Nanobody design against bacteriophage lambda head decoration protein D

A phenylalanine in a loop near the C-terminus marks this site on protein D, which stabilizes the head of phage lambda. Around it lie leucine, valine and alanine side chains, along with a few charged ones. Every structure and binding outcome here is computed, not measured.

Target sequence: MPVLYETRRAGDFVLSEANGNLSRESIVIDSGVHLPGTVLGKVTATGKFVALAPAATDGSQTAAAVLRARADATDGDVNAVGYVRLAEVRADLLVWPAGIADEDKTEALQALAGAFLVAR

Starting nanobody: QVQLQESGGGLVQPGGSLRLSCAASGDGFTIIGMGWYRQAPGHQRELVAVKPSSDSAIYTESVKGRFTISRDNARKMVYLQMNSLKPEDTAVYYCNALVLVREGSSSSYDFYWGQGTQVTVSS

Predicted starting complex, target first:
């Protein structure tokens, strides 16, 4: 079944970003397989990123980055690039945890907007 | 509607200083952050400095240590103190604001721009 081979490319959600490296950071992904556009939270104790987890209390409940390229951390941490500030992104290309409530999406988008990362 | 008005640009010798000001006016919005961008002829507009309401100021590398952004939230003002100016700083400087605009039961985040103020650093 060849249906799912080219749905997402690195940075396909980016409408604009600031000059130089102001919008992007090197990040470490702690677990899971993630598509470009995945909204990430940062675990405070480790400084590592995971999929946004609205019910968590470890820091990952607060949106902190949007993943640039597919990352596979199934067998251990991987280095990746995240948009953390000063960017405009397509709202329809962001990837959310399954079943996320609308209120949690709104809160996540507010957190990103506080760093001038705005979904359109 | 949100309106932004810059002032304080001008001609200054290398090594000199200028202070840019920008006032936000209008109703029905909450300022998320304000900042300054600049554009020289033939170049893309670039970030100089931004001050989000809830976070530290961000500066482009070429101005760190020389420029300082500050805000007066009560007066809806943002300032850019520019010291040790160089010819490379010559540009039109634009005030920028990210605002939360509420319309009925919905809201949106919008960027607003001023008209720009010219800064020229020349002997």
């Amino acid at each position: 079944m060849p249906v799912l081979y080219e749905t997402r490319r690195a940075g396909d959600f980016v409408l604009s970003e600031a000059n130089g490296n102001l919008s992007r950071e090197s990040i470490v992904i702690d677990s899971g397989v993630h598509l470009p556009g995945t909204v990430l939270g940062k675990v405070t104790a480790t400084g590592k990123f995971v999929a946004l987890a609205p019910a968590a209390t470890d820091g990952s409940q607060t949106a902190a980055a949007v993943l640039r390229a597919r990352a596979d951390a199934t067998d251990g941490d991987v280095n990746a690039v995240g948009y953390v500030r000063l960017a405009e992104v397509r709202a329809d290309l962001l990837v959310w945890p399954a079943g996320i409530a609308d209120e949690d999406k709104t809160e996540a988008l507010q957190a990103l907007a506080g760093a001038f990362l705005v979904a359109r | 509607q949100v309106q932004l008005q810059e002032s304080g640009g001008g001609l200054v010798q290398p090594g000199g200083s200028l202070r840019l000001s920008c006032a936000a006016s209008g109703d029905g919005f909450t300022i998320i952050g304000m900042g300054w961008y600049r554009q020289a002829p033939g170049h893309q507009r670039e970030l100089v400095a931004v001050k989000p309401s809830s976070d530290s100021a961000i500066y482009t590398e070429s101005v760190k240590g020389r420029f300082t952004i500050s805000r007066d939230n009560a007066r809806k003002m943002v300032y850019l103190q520019m010291n040790s100016l160089k010819p490379e700083d010559t540009a039109v400087y634009y005030c920028n604001a990210l605002v939360l605009v509420r319309e009925g039961s919905s809201s949106s985040y919008d960027f607003y721009w001023g008209q720009g103020t010219q800064v020229t650093v020349s002997s």

Numbering runs sequentially along each chain and follows no antibody scheme. All changes are in the nanobody, and the starting design serves as the current lead at the outset.

1. What does Y109K do in CDR3, where the tyrosine rests against target Q110, A113 and V118 and has a backbone hydrogen bond to R120? Prediction: The modelled interface deteriorates sharply, and no reliable pose emerges. Lysine probably fits poorly because it brings a charge and a flexible chain to a largely nonpolar patch that the ring covered.

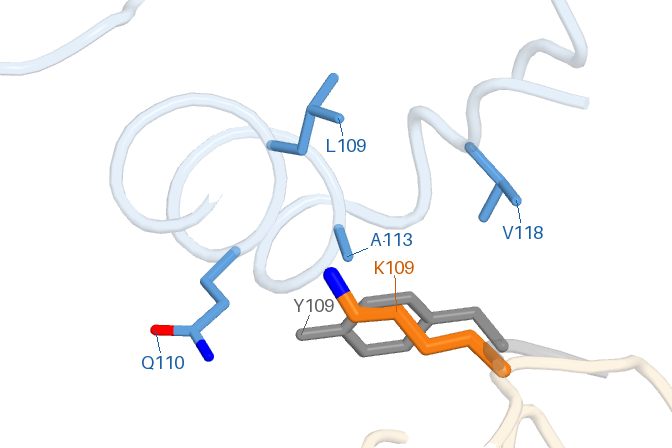
Y109K laid onto the earlier pose, with the old side chain gray, the new one orange and target L109, Q110, A113 and V118 blue. Dashes in these pictures mark polar contacts in a single prediction; some don't hold up in repeat predictions, and the text doesn't count them.

2. How do S54R, I58L and Y59F fare in CDR2? I58 leans on target L86, Y59 grazes target L22, and S54 has no lasting contact. Prediction: The variant underperforms in silico and is set aside. L58 reaches target R85 as well as L86, F59 still grazes L22, and R54 finds no partner. These contacts do not explain the loss.

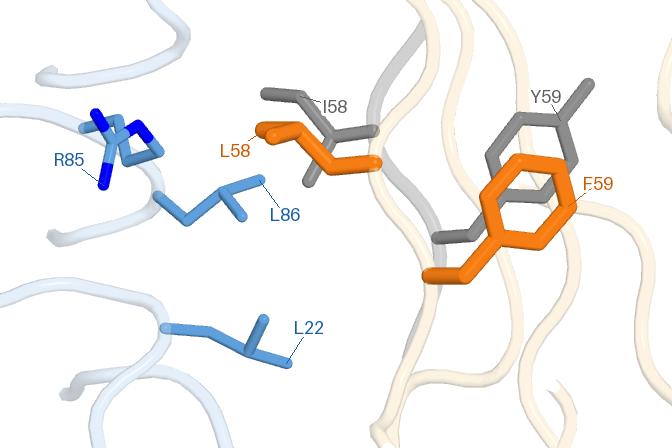
I58L and Y59F with target L22, R85 and L86.

3. What follows from pairing G33M with Y109M? G33 in CDR1 lightly touches target F116, while Y109 covers target Q110, A113 and V118. Prediction: A large predicted loss, with the nanobody's placement left uncertain. Methionine is nonpolar but lacks tyrosine's flat ring, and at position 33 it adds bulk where there was no side chain. Either change could be responsible.

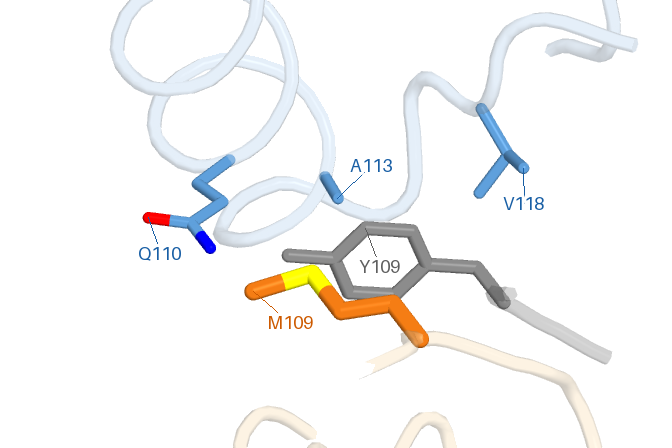
Y109M with target Q110, A113 and V118.

4. What about V50G, Y59D and N96K? V50 in CDR2 sits against target L86 and F116, Y59 skims target L22, and N96 in CDR3 just reaches F116. Prediction: The modelled interaction gets much weaker, and no dependable complex forms. Removing valine's methyl groups and adding charges near nonpolar residues may both be costly, but their effects cannot be separated.

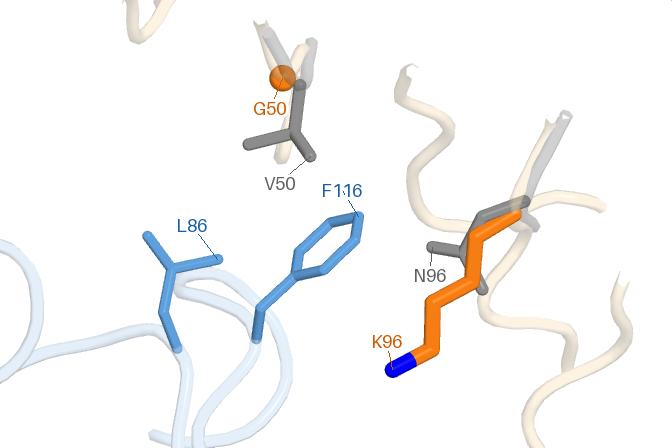
V50G and N96K laid onto the earlier pose, with target L86 and F116.

5. What does G33I do alone, at the glycine that brushes target F116? Prediction: It is predicted to diminish binding greatly, leaving no convincing pose. CDR1 probably passes too close to the target loop to admit a branched side chain, or it may need a backbone shape that glycine adopts easily. The starting design remains the current lead.

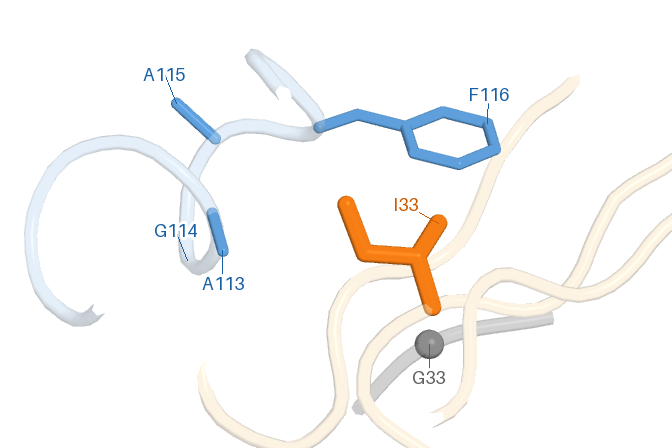
G33I with target A113, G114, A115 and F116.

6. How does the design respond to P52G, at a CDR2 proline that lies against target F116? Prediction: The modelled interface improves, and this variant becomes the current lead. G52 only skims target G114 and F116, but nanobody S53 gains a backbone-to-backbone hydrogen bond with G114, and nanobody I32 settles against target A113. Meanwhile, framework E46 and L47 let go of target N19, and L47 also leaves target L22. Removing the rigid ring plausibly lets CDR1 and CDR2 approach the target more closely, outweighing those framework contacts.

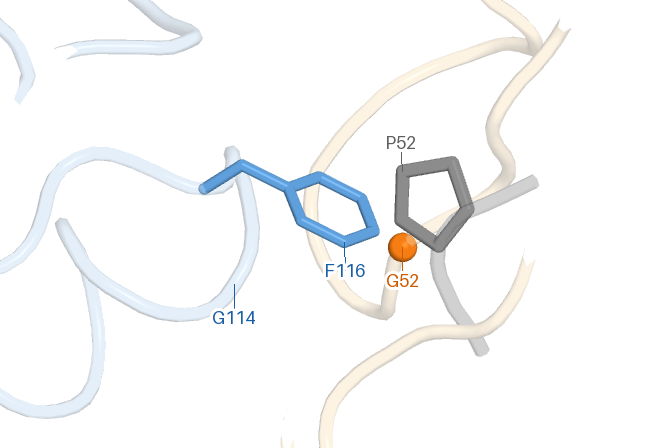
P52G with target G114 and F116.

7. What comes of G33A with S54D, when G33 grazes target F116 and S54 now grazes target G114? Prediction: The pair heavily underperforms the current lead in silico and cannot be placed with confidence. Given trial 5, even a methyl group may be too much at position 33. However, aspartate could also be unfavorable near the backbone oxygens of the target loop.

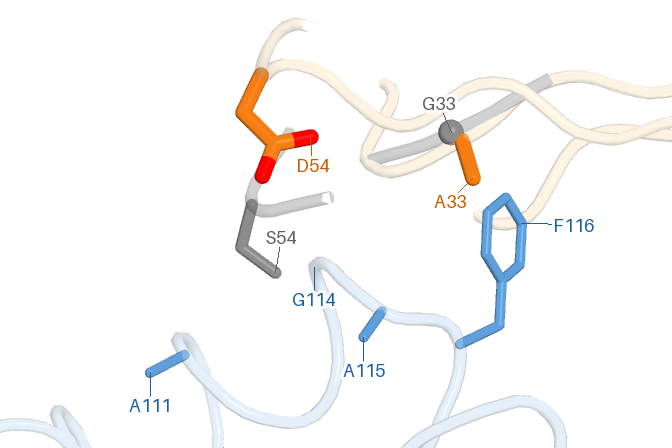
G33A and S54D laid onto the earlier pose, with target A111, G114, A115 and F116.

8. Where do V50L, S56W and D110E take the design? V50 contacts target F116, and S56 in CDR2 has no steady partner. D110 in CDR3, originally in a salt bridge with target R120, now hardly meets it. Prediction: The set is predicted to boost binding, and all three changes join the current lead. L50 spans target L86 and F116, W56 lies against target R85, A115 and F116, and E110 makes no lasting contact. Nanobody L98 gains target A113 and nanobody F111 gains F116, while nanobody L47 and I58 lose their packing on L86 and R85, respectively. Fuller burial of the phenylalanine by larger nonpolar side chains is a likely reason, though no single change is isolated.

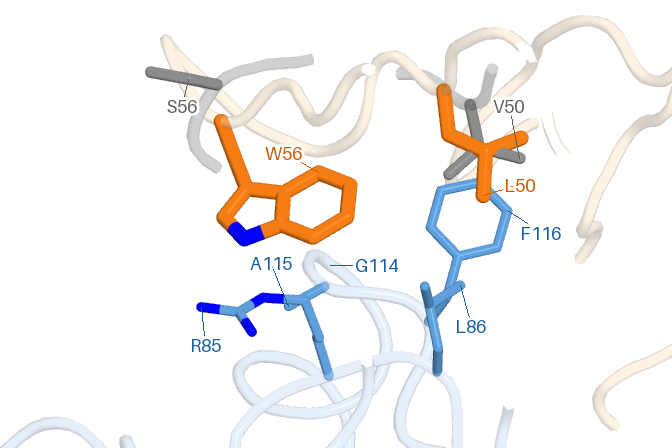
V50L and S56W with target R85, L86, G114, A115 and F116.

9. What is the effect of I32F, L50R and K51R? I32 rests on target A113, L50 meets target L86 and F116, and K51 in CDR2 brushes F116. Prediction: The modelled interaction gets far weaker, with no trustworthy pose. Arginine at position 50 would put a charge into a hydrophobic contact, and phenylalanine at 32 may crowd the target helix. The share of each change is unknown.

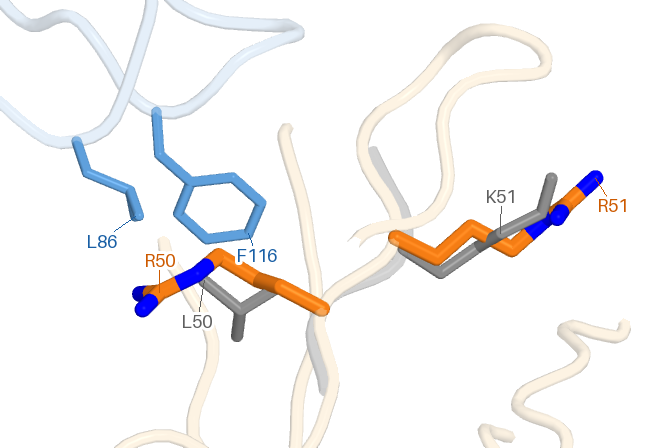
L50R and K51R laid onto the earlier pose, with target L86 and F116.

10. How do S53A and A57T play out in CDR2, where S53 has its backbone hydrogen bond with target G114 and A57 has no regular contact? Prediction: A predicted gain, so both changes are carried into the current lead. A53 keeps the hydrogen bond and also nestles against G114, while T57 still has no steady partner. A methyl group may suit this close approach better than serine's polar side chain, although threonine could help indirectly by shaping the loop.

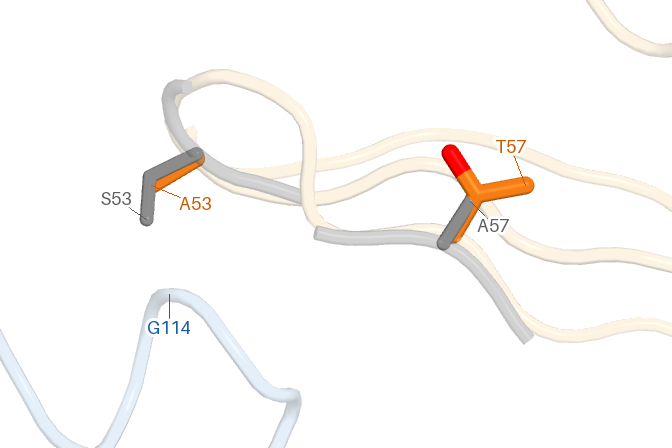
S53A and A57T with target G114.

11. What happens when K51D reverses the charge of a residue in marginal contact with target F116? Prediction: Modelled binding is essentially unchanged, and the current lead keeps its lysine. D51 touches F116 just as faintly. The side chain probably points away from the interface, where its charge would matter little.

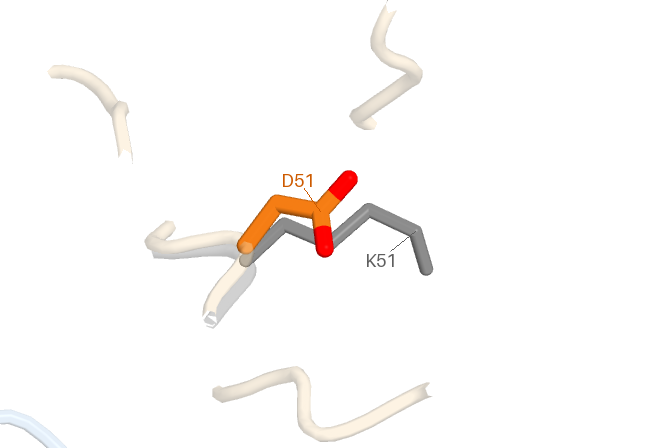
K51D, with no target residue near enough to be drawn.

12. What does Y109I do, now that the tyrosine lies on target A113 and V118 and retains its backbone hydrogen bond to R120? Prediction: The modelled interface deteriorates severely. The nanobody takes a different pose, with I109 against target R85 instead. Together with the lysine and methionine variants, this suggests that hydrophobicity alone is insufficient and that the broad aromatic side chain helps hold CDR3 in place.

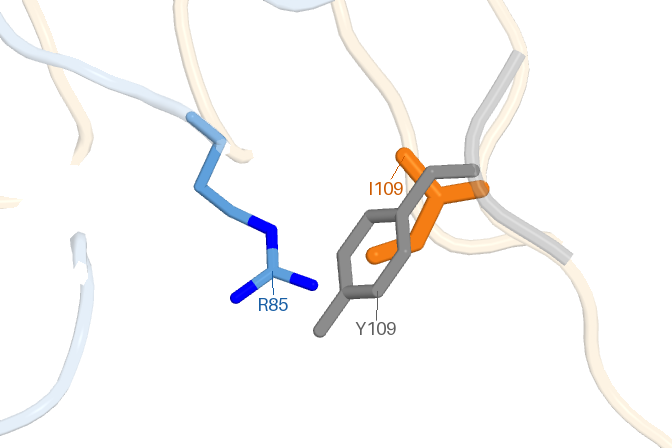
Y109I with target R85, showing the old nanobody laid onto the new pose.

13. How does the combination of A53V and L98F compare? A53 sits against target G114 and shares a backbone hydrogen bond with it, while L98 in CDR3 contacts target A113, F116 and V118. Prediction: It is predicted to diminish binding substantially, and no clear pose remains. Both changes keep nonpolar character but enlarge residues already touching the target, so crowding at one or both is a reasonable inference.

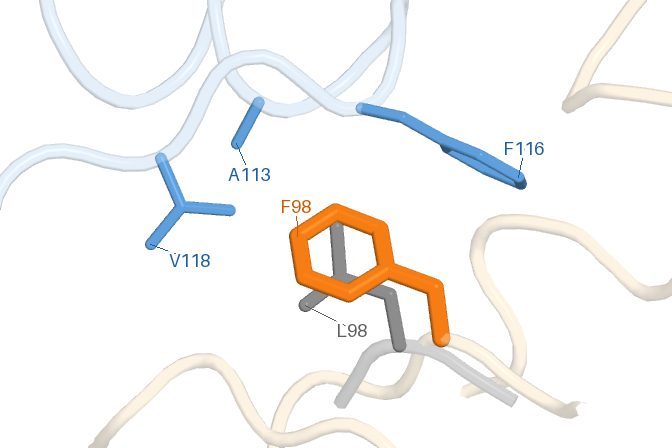
L98F with target A113, F116 and V118.

14. What results from G52Y, L98Y and F111G? G52 skims target G114 and F116, L98 meets target A113, F116 and V118, and F111 in CDR3 covers the latter two. Prediction: The predicted loss is large, and the complex has no well-defined arrangement. Tyrosine at 52 may undo the close approach of CDR2, tyrosine at 98 may force a hydroxyl into a nonpolar patch, and glycine at 111 removes a contacting ring. Any of these could contribute.

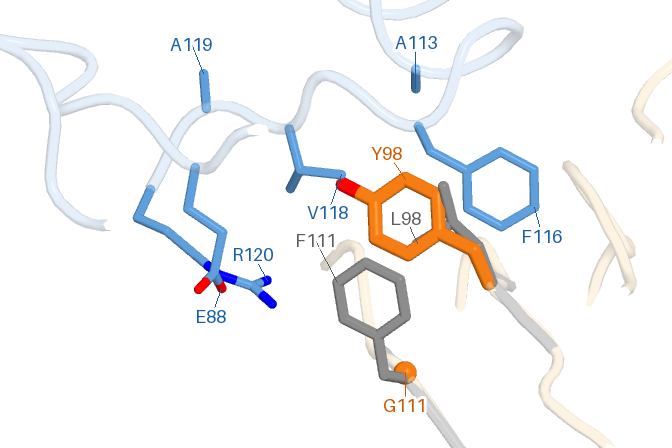
L98Y and F111G laid onto the earlier pose, with target E88, A113, F116, V118, A119 and R120.

15. What do G33F and I58E bring, when G33 brushes target F116 and I58 has only glancing contact with target L22, R85 and L86? Prediction: The variant underperforms by a wide margin in silico and yields no credible pose. This fits a lack of room at position 33, as does every other replacement tried there, although glutamate near the target leucines may add a penalty.

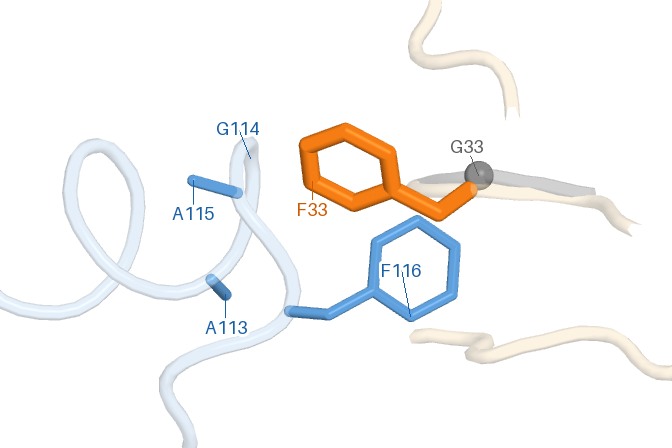
G33F laid onto the earlier pose, with target A113, G114, A115 and F116.

The best design overall comes from trial 10 and carries V50L, P52G, S53A, S56W, A57T and D110E. It far outperforms the starting nanobody in silico, and its interface is predicted with confidence.

Final sequence: QVQLQESGGGLVQPGGSLRLSCAASGDGFTIIGMGWYRQAPGHQRELVALKGASDWTIYTESVKGRFTISRDNARKMVYLQMNSLKPEDTAVYYCNALVLVREGSSSSYEFYWGQGTQVTVSS

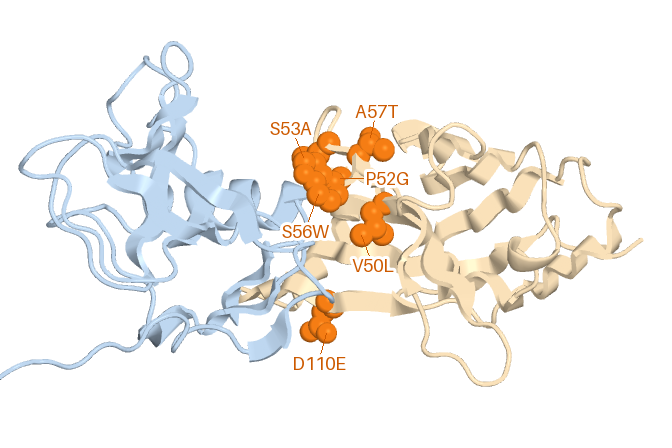
The whole final complex, with the target pale blue, the nanobody pale orange and side chains that differ from the start as orange spheres.

What does this target want from a binder? The predictions favor a hydrophobic collar around target F116, built from nanobody leucines at 50 and 98, tryptophan at 56 and phenylalanine at 111. They favor tyrosine at 109, covering target A113 and V118 with a backbone hydrogen bond to R120, while nanobody I32 adds another nonpolar contact with A113. Beside the target's G114 to F116 stretch, small nanobody residues do best: glycine at 33 and 52, and alanine at 53, whose backbone pairs with that of G114.

The charge at nanobody position 51 appears to matter little, and the best design does without the original salt bridge to target R120. The predictions argue most directly against adding bulk at nanobody position 33 or giving up the tyrosine at 109. Less certainly, because those changes came in groups, they discourage glycine or a charge at 50, larger side chains at 32, 52, 53 and 98, and removal of the ring at 111.